# Antibody Fv mutations at the interface with ClpS

The target is the bacterial ATP-dependent Clp protease adapter protein ClpS.

Target sequence: MAKEQSATKERQHTNLREPRRYKVTIYNDDFTTMEFVVKILTQVFFKSETEAEALMLQVHHSDKAVVGIYSYDVATSKVRKATNMAREEGFPLRLTVEPEE

Starting Fv, with the heavy chain (HC) and light chain (LC) each numbered sequentially: VH: DVQLQESGPSLVKPSQTLSLTCSVTGDSISGGYWSWIRKFPGNRLEYMGYVYDPDDIYYNPSLKSRISITRDTSKNQYYLDLNSVTTEDTATYYCANRNRPYWGQGTLVTVSA VL: DIVLTQSPATLSVTPGNSVSLSCRASQSVSASLHWYQQKSHESPRLLIKAISERMSGIPSRFSGSGSGTDFTLSINSVETEDFGMYFCQQGKGGPMTFGGGTKLEIK

Structure prediction before any mutation:
Amino acid sequence: MAKEQSATKERQHTNLREPRRYKVTIYNDDFTTMEFVVKILTQVFFKSETEAEALMLQVHHSDKAVVGIYSYDVATSKVRKATNMAREEGFPLRLTVEPEE
Amino acid sequence: DVQLQESGPSLVKPSQTLSLTCSVTGDSISGGYWSWIRKFPGNRLEYMGYVYDPDDIYYNPSLKSRISITRDTSKNQYYLDLNSVTTEDTATYYCANRNRPYWGQGTLVTVSA
Amino acid sequence: DIVLTQSPATLSVTPGNSVSLSCRASQSVSASLHWYQQKSHESPRLLIKAISERMSGIPSRFSGSGSGTDFTLSINSVETEDFGMYFCQQGKGGPMTFGGGTKLEIK
């Protein structure tokens, strides 16, 4: 599915064959440690340590960062896993799944 | 400048449902984790639970059969319902945010016949 | 539930002196141990998160330390504005739980 600045006619054809893409966003908070955010980014989202640190700093400075774009099932599965890991450590880390636009 | 304000009855009879409202100003409740915490006589604090959305709600297991936490994003409010109260539920009730250190001023609810 | 035991229950101190408040957990809480202050007729205020990370605006005379199950809040040169209740809180396991509190009062 083209994401769809092109003419309306392309919407009619692309949605039947390609999975809709979803962005996963991670948000800053006042309780989750920076070290834990890096752990999530490396272990759940498979970022390199360098990428994870850059994204963590972006979250700290810009209050949020997009960490990946996936199909709905993959995005929700990764968010559920990350959220469960955070709650096990007592962190209120927030992640969202929203359509790519 | 986020503010949380509890409201509701200050006196509830045993066996009734305690119902409280938290009104939030200065931020939308849509993206936050919103909690209820209570402080008993003698300064013991108990975390009661939170709501984020219908699929992300937590209740303290000690309260799970009696507690409901819900929200109304159009009013920017969230709610506590605690069923079948006893005098042991007398406490100061606070609304609070789980992600940021925001607390309401607290409201004393006395459960008495 | 993870039990947090705070000691002493009451601590009397002359302003200018230093104190330490203890919090012990019934099992490890990792880094998820936080300190709150509550003054009379006020809501709790977060002082220190994650054992030792002081919140913005909290004076440097407050510090936290510890690991595993044993944690300490230290206040160097107590000021009159510091009197009140202090609670530790863990967020790691089961329901979040709070310690029973330490009342810091003027000697």

All structures and effects on binding described here come from computation rather than measurement.

## Heavy- and light-chain loops

Trial 1 combines HC Tyr52→Asp in CDR-H2 with HC Arg98→Ser in CDR-H3. Neither original residue has assignable contacts, because the starting design cannot be placed reliably on ClpS. What happens to predicted binding with this pair is that it goes down. The placement remains uncertain, leaving no contacts to explain the drop.

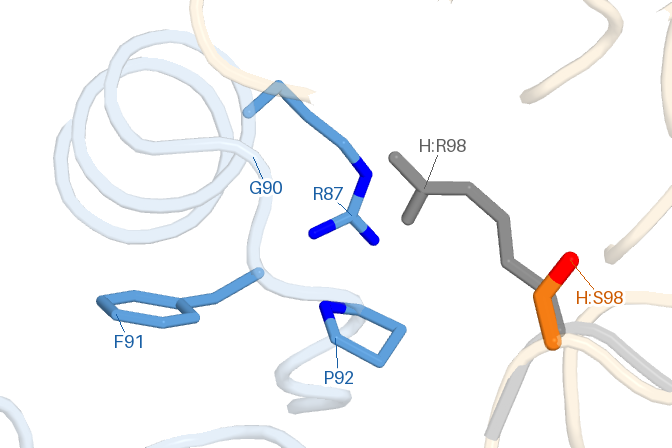
HC Arg98→Ser near ClpS Arg87, Gly90, Phe91 and Pro92, with the old side chain gray, the new one orange and target residues blue. Only one of the repeated predictions is pictured each time, with dashes for its possible hydrogen bonds; the text counts only contacts that most of the models share.

Trial 2 makes HC Tyr50→Arg in the starting design, exchanging a CDR-H2 aromatic ring with no known partner for a positive charge. In this binder, the mutation reduces predicted binding. Again, there is no dependable pose from which to read a cause.

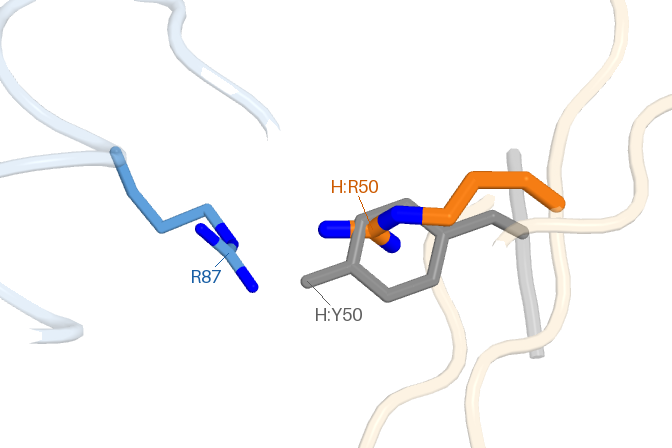
HC Tyr50→Arg near ClpS Arg87.

Trial 3 introduces HC Ser30→Thr in CDR-H1, where contacts are likewise undefined. Here the mutation keeps predicted binding about steady and is not retained. The threonine makes no lasting contact with ClpS, which may be why its extra methyl group matters little.

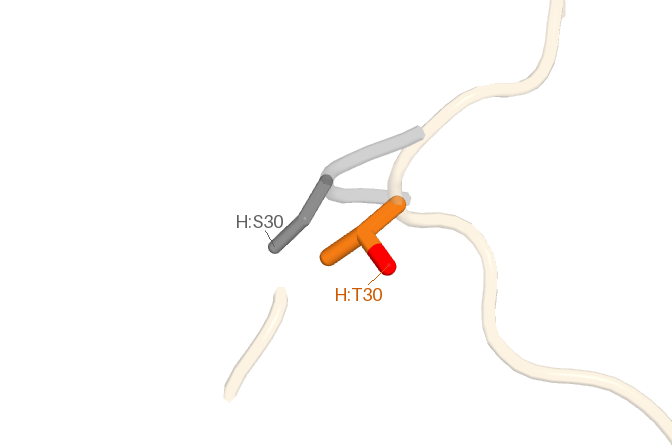
HC Ser30→Thr, with no target residue close enough to be drawn.

Trial 4 pairs HC Arg98→Val with LC Ser32→Lys in CDR-L1, both at sites without established partners. What happens to computed binding is that it falls. The pose stays unresolved, and the loss cannot be assigned to either mutation.

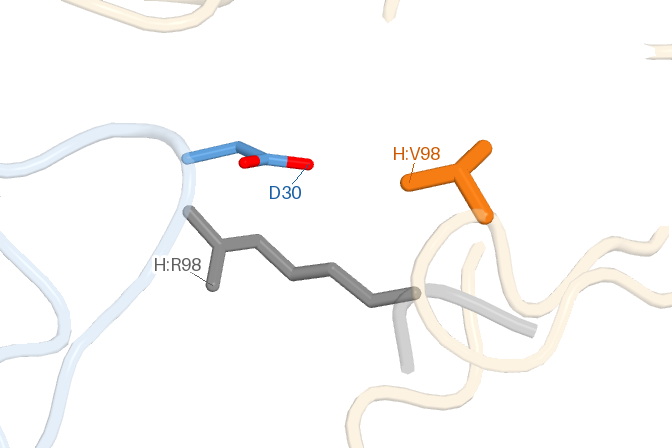
HC Arg98→Val near ClpS Asp30, with the old binder laid onto the new pose.

Trial 5 tests LC Gly91→Thr in CDR-L3, where the glycine has no defined contact. In this binder, the mutation does not appreciably alter predicted binding, and the starting design is kept. The threonine only grazes ClpS Glu89 and Gly90, probably too lightly to help.

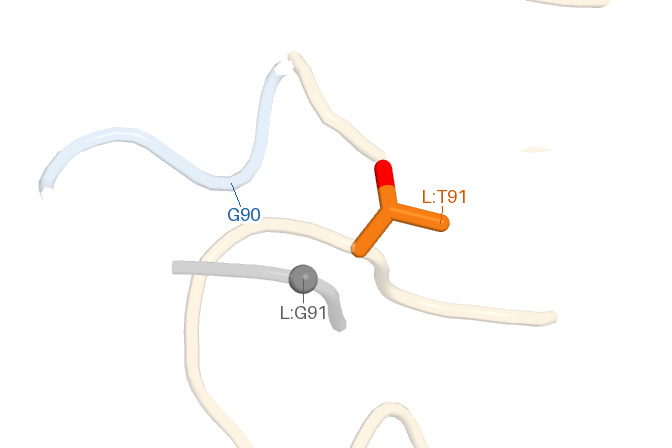
LC Gly91→Thr near ClpS Gly90.

## CDR-H3 and CDR-H1

Trial 6 reverses a charge with HC Arg98→Glu, the arginine having no assignable contacts. Here the mutation greatly raises predicted binding, giving a new best design so far. The Fv now has a defined pose, in which HC Glu98 just brushes ClpS Phe91's neighbor Pro92, as well as ClpS Phe31. Such light contacts do not explain the gain. ClpS Arg87 lies nearby, however, so a negative charge plausibly suits this site better than a positive one.

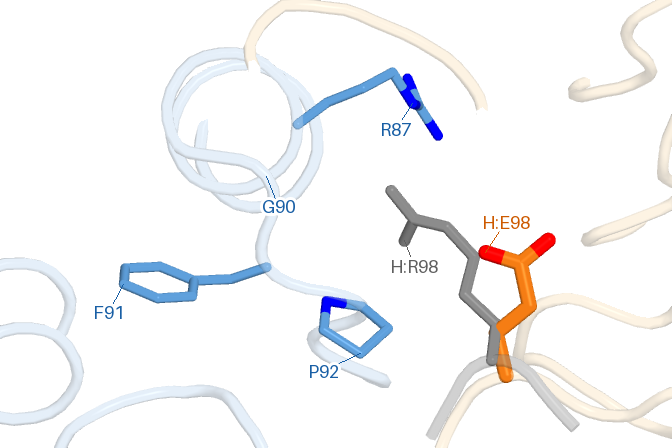
HC Arg98→Glu near ClpS Arg87, Gly90, Phe91 and Pro92.

Trial 7 adds HC Gly32→Leu to this Glu98 design, replacing a CDR-H1 glycine that lightly touches ClpS Arg94. What happens to predicted binding is that it drops sharply. The Fv can no longer be placed with confidence. The loop may lack room for leucine, or may need a backbone shape that glycine adopts more easily.

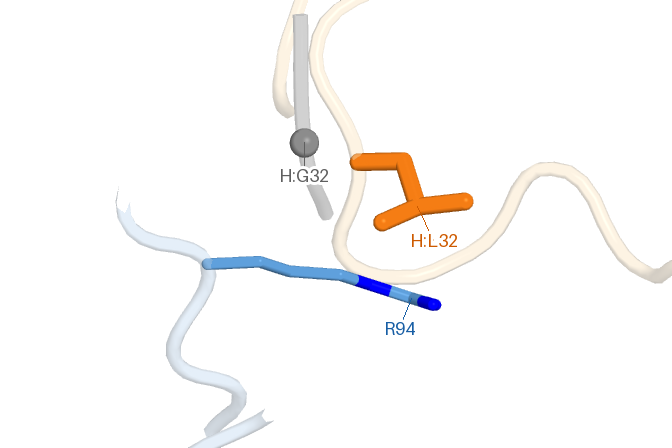
HC Gly32→Leu near ClpS Arg94, with the variant laid onto the earlier design's pose.

Trial 8 combines HC Gly31→Asp with HC Asn99→Tyr. The glycine's backbone hydrogen-bonds to ClpS Arg94, while the asparagine rests against ClpS Asp29 and forms a backbone-to-backbone hydrogen bond with ClpS Asp30. In this binder, the pair strongly reduces predicted binding. The defined pose is lost. Both replacements add bulk where the backbone approaches ClpS closely, so crowding by either is possible.

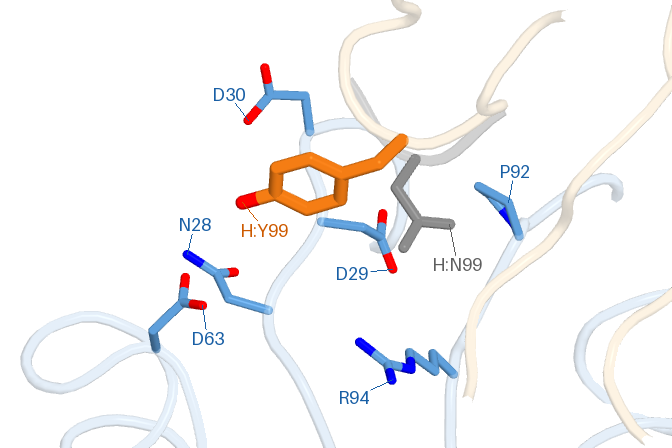
HC Asn99→Tyr among ClpS Asn28, Asp29, Asp30, Asp63, Pro92 and Arg94, with the variant laid onto the earlier design's pose.

Trial 9 makes HC Glu98→Lys, replacing the glutamate that skims ClpS Phe31 and Pro92. Here the mutation lowers computed binding by a large margin. As with the original arginine, no reliable pose emerges, consistent with a positive charge being unwelcome near ClpS Arg87.

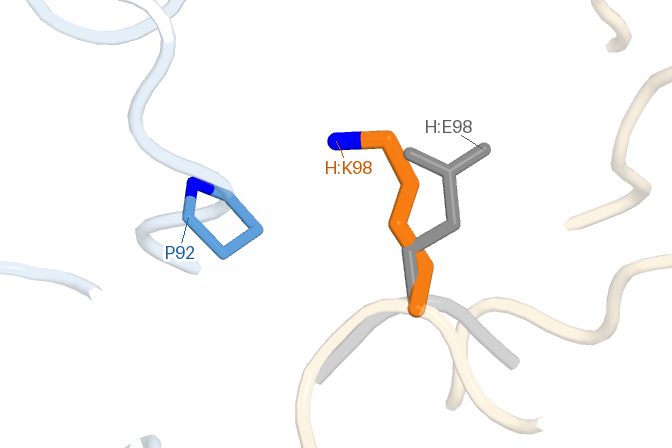
HC Glu98→Lys near ClpS Pro92.

Trial 10 replaces the same lightly contacting glutamate with a shorter, neutral side chain through HC Glu98→Asn. What happens to predicted binding is that it goes far down. The placement again becomes uncertain. Polarity alone therefore seems insufficient, and the site probably needs glutamate's charge, its reach, or both.

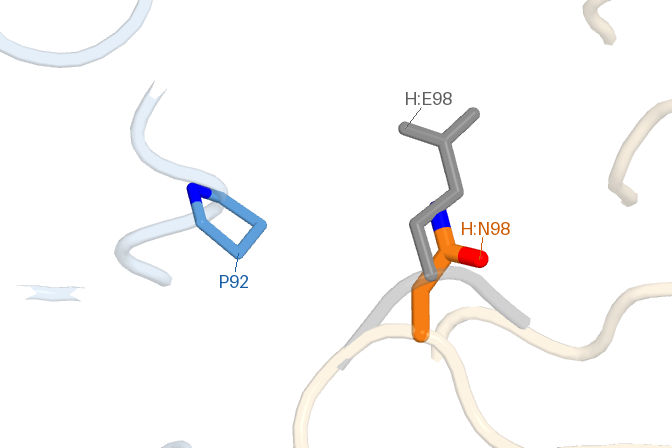
HC Glu98→Asn near ClpS Pro92.

Trial 11 combines HC Ser30→Thr with HC Asn99→Gln. In the best design so far, the serine's backbone hydrogen-bonds to ClpS Arg94, and the asparagine lies against ClpS Asp29 while pairing with the backbone of ClpS Asp30. In this binder, the pair boosts predicted binding, and both mutations join HC Glu98. The earlier contacts persist, and HC Gln99 also hydrogen-bonds to the backbone of ClpS Asn28 and leans on ClpS Arg94. Glutamine's extra methylene plausibly brings its amide within reach of these partners. The credit remains shared, since the threonine was tested alone only in the starting design.

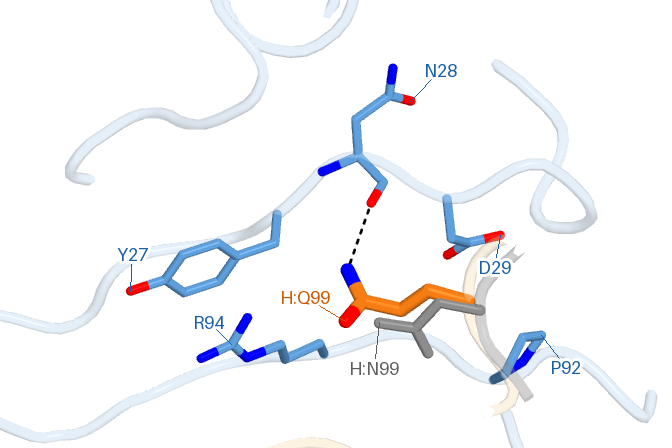
HC Asn99→Gln among ClpS Tyr27, Asn28, Asp29, Pro92 and Arg94.

## CDR-H2, CDR-H3 and CDR-L3

Trial 12 introduces HC Tyr52→Arg. The tyrosine sits against Thr83 in a ClpS helix and hydrogen-bonds to the backbone of ClpS Leu93 and Leu95. Here the mutation lowers predicted binding. Arginine keeps the Thr83 contact but loses those hydrogen bonds. The bonds from HC Gly31 to ClpS Arg94 and from HC Tyr33 to ClpS Arg87 also disappear, and HC Gln99 switches its hydrogen bond from the backbone of ClpS Asn28 to that of Pro92. A rigid ring presenting a hydroxyl probably fits better than a flexible cation among the target's arginines.

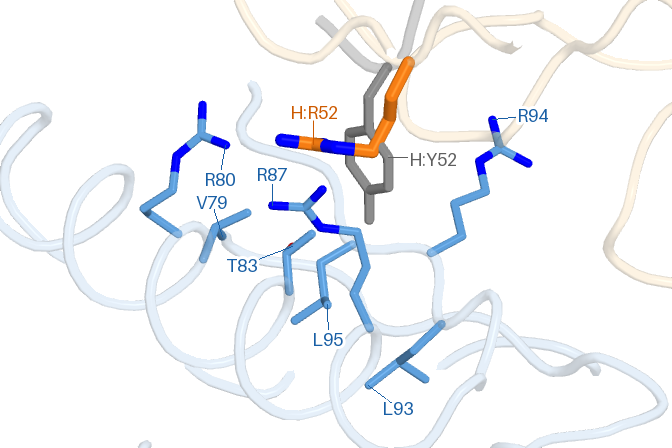
HC Tyr52→Arg among ClpS Val79, Arg80, Thr83, Arg87, Leu93, Arg94 and Leu95.

Trial 13 pairs HC Glu98→Leu with LC Pro95→Gln in CDR-L3. The glutamate brushes ClpS Phe31 and Pro92, and the proline has no persistent target contact. What happens to predicted binding with this pair is that it falls steeply. The leucine only grazes ClpS Phe31, the glutamine finds no steady partner, and the pose shifts. HC Gln99 now meets ClpS Phe31 and Pro92, and LC Ser32 meets ClpS Gly90. Meanwhile, ClpS Arg94 loses its salt bridge with HC Asp27 and its hydrogen bonds with the backbone of HC Ser28 and Gly31. Losing the glutamate is a likely cause given trials 9 and 10, although the LC mutation may contribute.

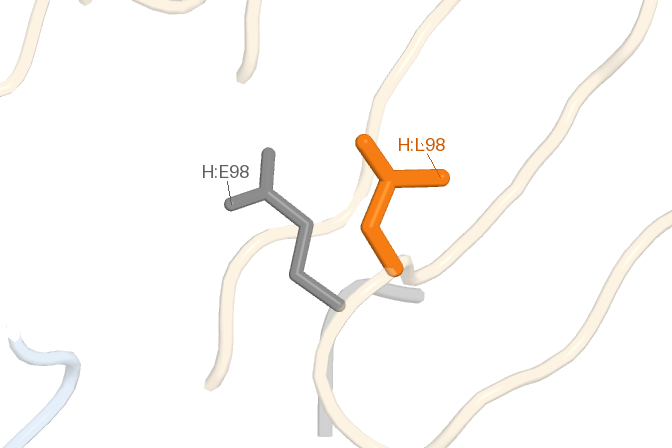
HC Glu98→Leu, with the old binder laid onto the new pose and no target residue close enough to be drawn.

Trial 14 combines LC Gly93→Asn with LC Pro95→Arg. The glycine makes backbone-to-backbone hydrogen bonds with ClpS Arg87 and Glu88, whereas the proline stays clear of lasting contact. In this binder, the pair boosts computed binding, and both mutations are carried forward. LC Asn93 keeps only the Glu88 bond, and LC Arg95 has no steady partner on ClpS.

The larger change surrounds ClpS Arg87, which gains a salt bridge with HC Glu98 and a hydrogen bond with framework HC Tyr47. HC Tyr50 now packs against this arginine instead of hydrogen-bonding to it. HC Tyr33 also loses its hydrogen bond to it, and HC Tyr52 loses its bond to the backbone of ClpS Leu93. The benefit may thus be indirect, with an altered CDR-L3 letting the heavy chain engage the arginine more favorably. The contributions of the two mutations cannot be separated.

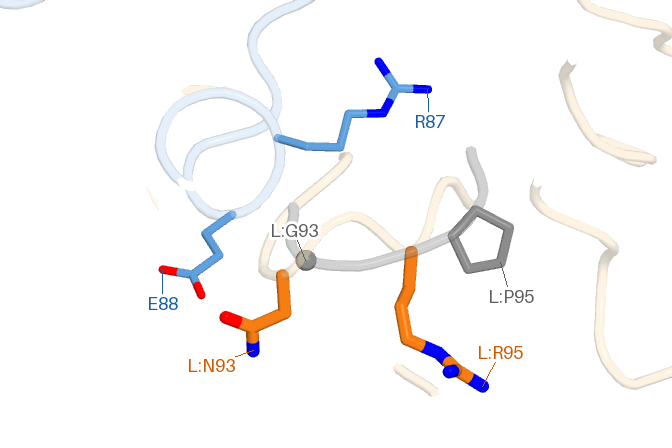
LC Gly93→Asn and LC Pro95→Arg near ClpS Arg87 and Glu88.

Trial 15 combines HC Tyr33→Pro in CDR-H1 with HC Tyr50→Leu in CDR-H2. Both tyrosines lie against ClpS Arg87, and HC Tyr33 also touches ClpS Pro92. Here the pair greatly lowers predicted binding. The proline retains only the Pro92 contact, and the leucine makes no sustained contact. Hydrogen bonds are lost from HC Gly31 to ClpS Arg94, HC Tyr47 to ClpS Arg87, and HC Tyr52 to the ClpS Leu95 backbone. New contacts from HC Tyr52 and LC Asn93 to ClpS Arg87, and from HC Gln99 to ClpS Arg94, do not compensate. Aromatic rings pack well against arginine, so removing them probably weakens this site, though proline could also distort CDR-H1.

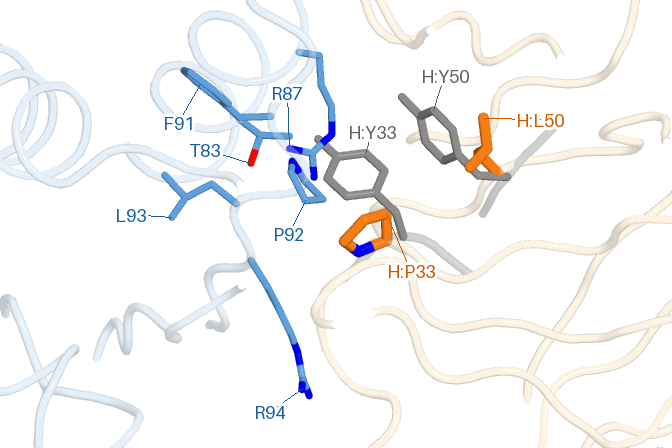
HC Tyr33→Pro and HC Tyr50→Leu among ClpS Thr83, Arg87, Phe91, Pro92, Leu93 and Arg94.

## The whole interface

The best design overall comes from trial 14 and carries HC Ser30→Thr, Arg98→Glu and Asn99→Gln, together with LC Gly93→Asn and Pro95→Arg. Its interface is modelled with confidence, and it is predicted to bind far better than the starting design.

Final sequences: VH: DVQLQESGPSLVKPSQTLSLTCSVTGDSITGGYWSWIRKFPGNRLEYMGYVYDPDDIYYNPSLKSRISITRDTSKNQYYLDLNSVTTEDTATYYCANEQRPYWGQGTLVTVSA VL: DIVLTQSPATLSVTPGNSVSLSCRASQSVSASLHWYQQKSHESPRLLIKAISERMSGIPSRFSGSGSGTDFTLSINSVETEDFGMYFCQQGKNGRMTFGGGTKLEIK

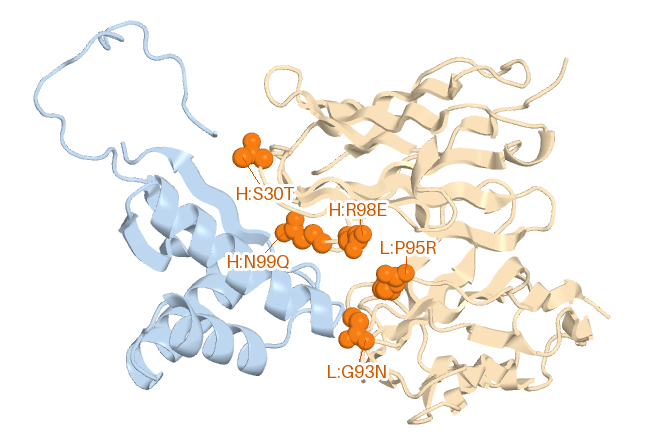
The final complex, with ClpS pale blue, the Fv pale orange and side chains that differ from the start shown as orange spheres.

The predictions favor a binder built around ClpS Arg87 and Arg94. Arg87 is best served by glutamate at HC 98, aromatic rings at HC 33 and 50, a tyrosine hydroxyl at HC 47 and the backbone of LC Gly94. ClpS Arg94 pairs with HC Asp27 and with the backbone of HC Ser28, Thr30 and Gly31, in a loop that appears to need its glycine at HC 32. Between these sites, tyrosine at HC 52 touches ClpS Thr83 and Arg94 and reaches the Leu95 backbone.

On the ClpS loop from Asn28 to Phe31, the favored design places a long neutral amide at HC 99 and an arginine at HC 100 that forms salt bridges with ClpS Asp30 and Asp63. HC Pro101 and LC His34, Leu46 and Lys49 surround ClpS Phe31. Apart from HC 99, these positions were never varied, so their roles rest on the modelled structure alone. LC Asn93 and Arg95 are favored as a pair.

The predictions argue against positive charge at HC 50, 52 or 98, a neutral replacement for HC Glu98, added bulk at HC 32, and stripping the aromatic rings from around ClpS Arg87.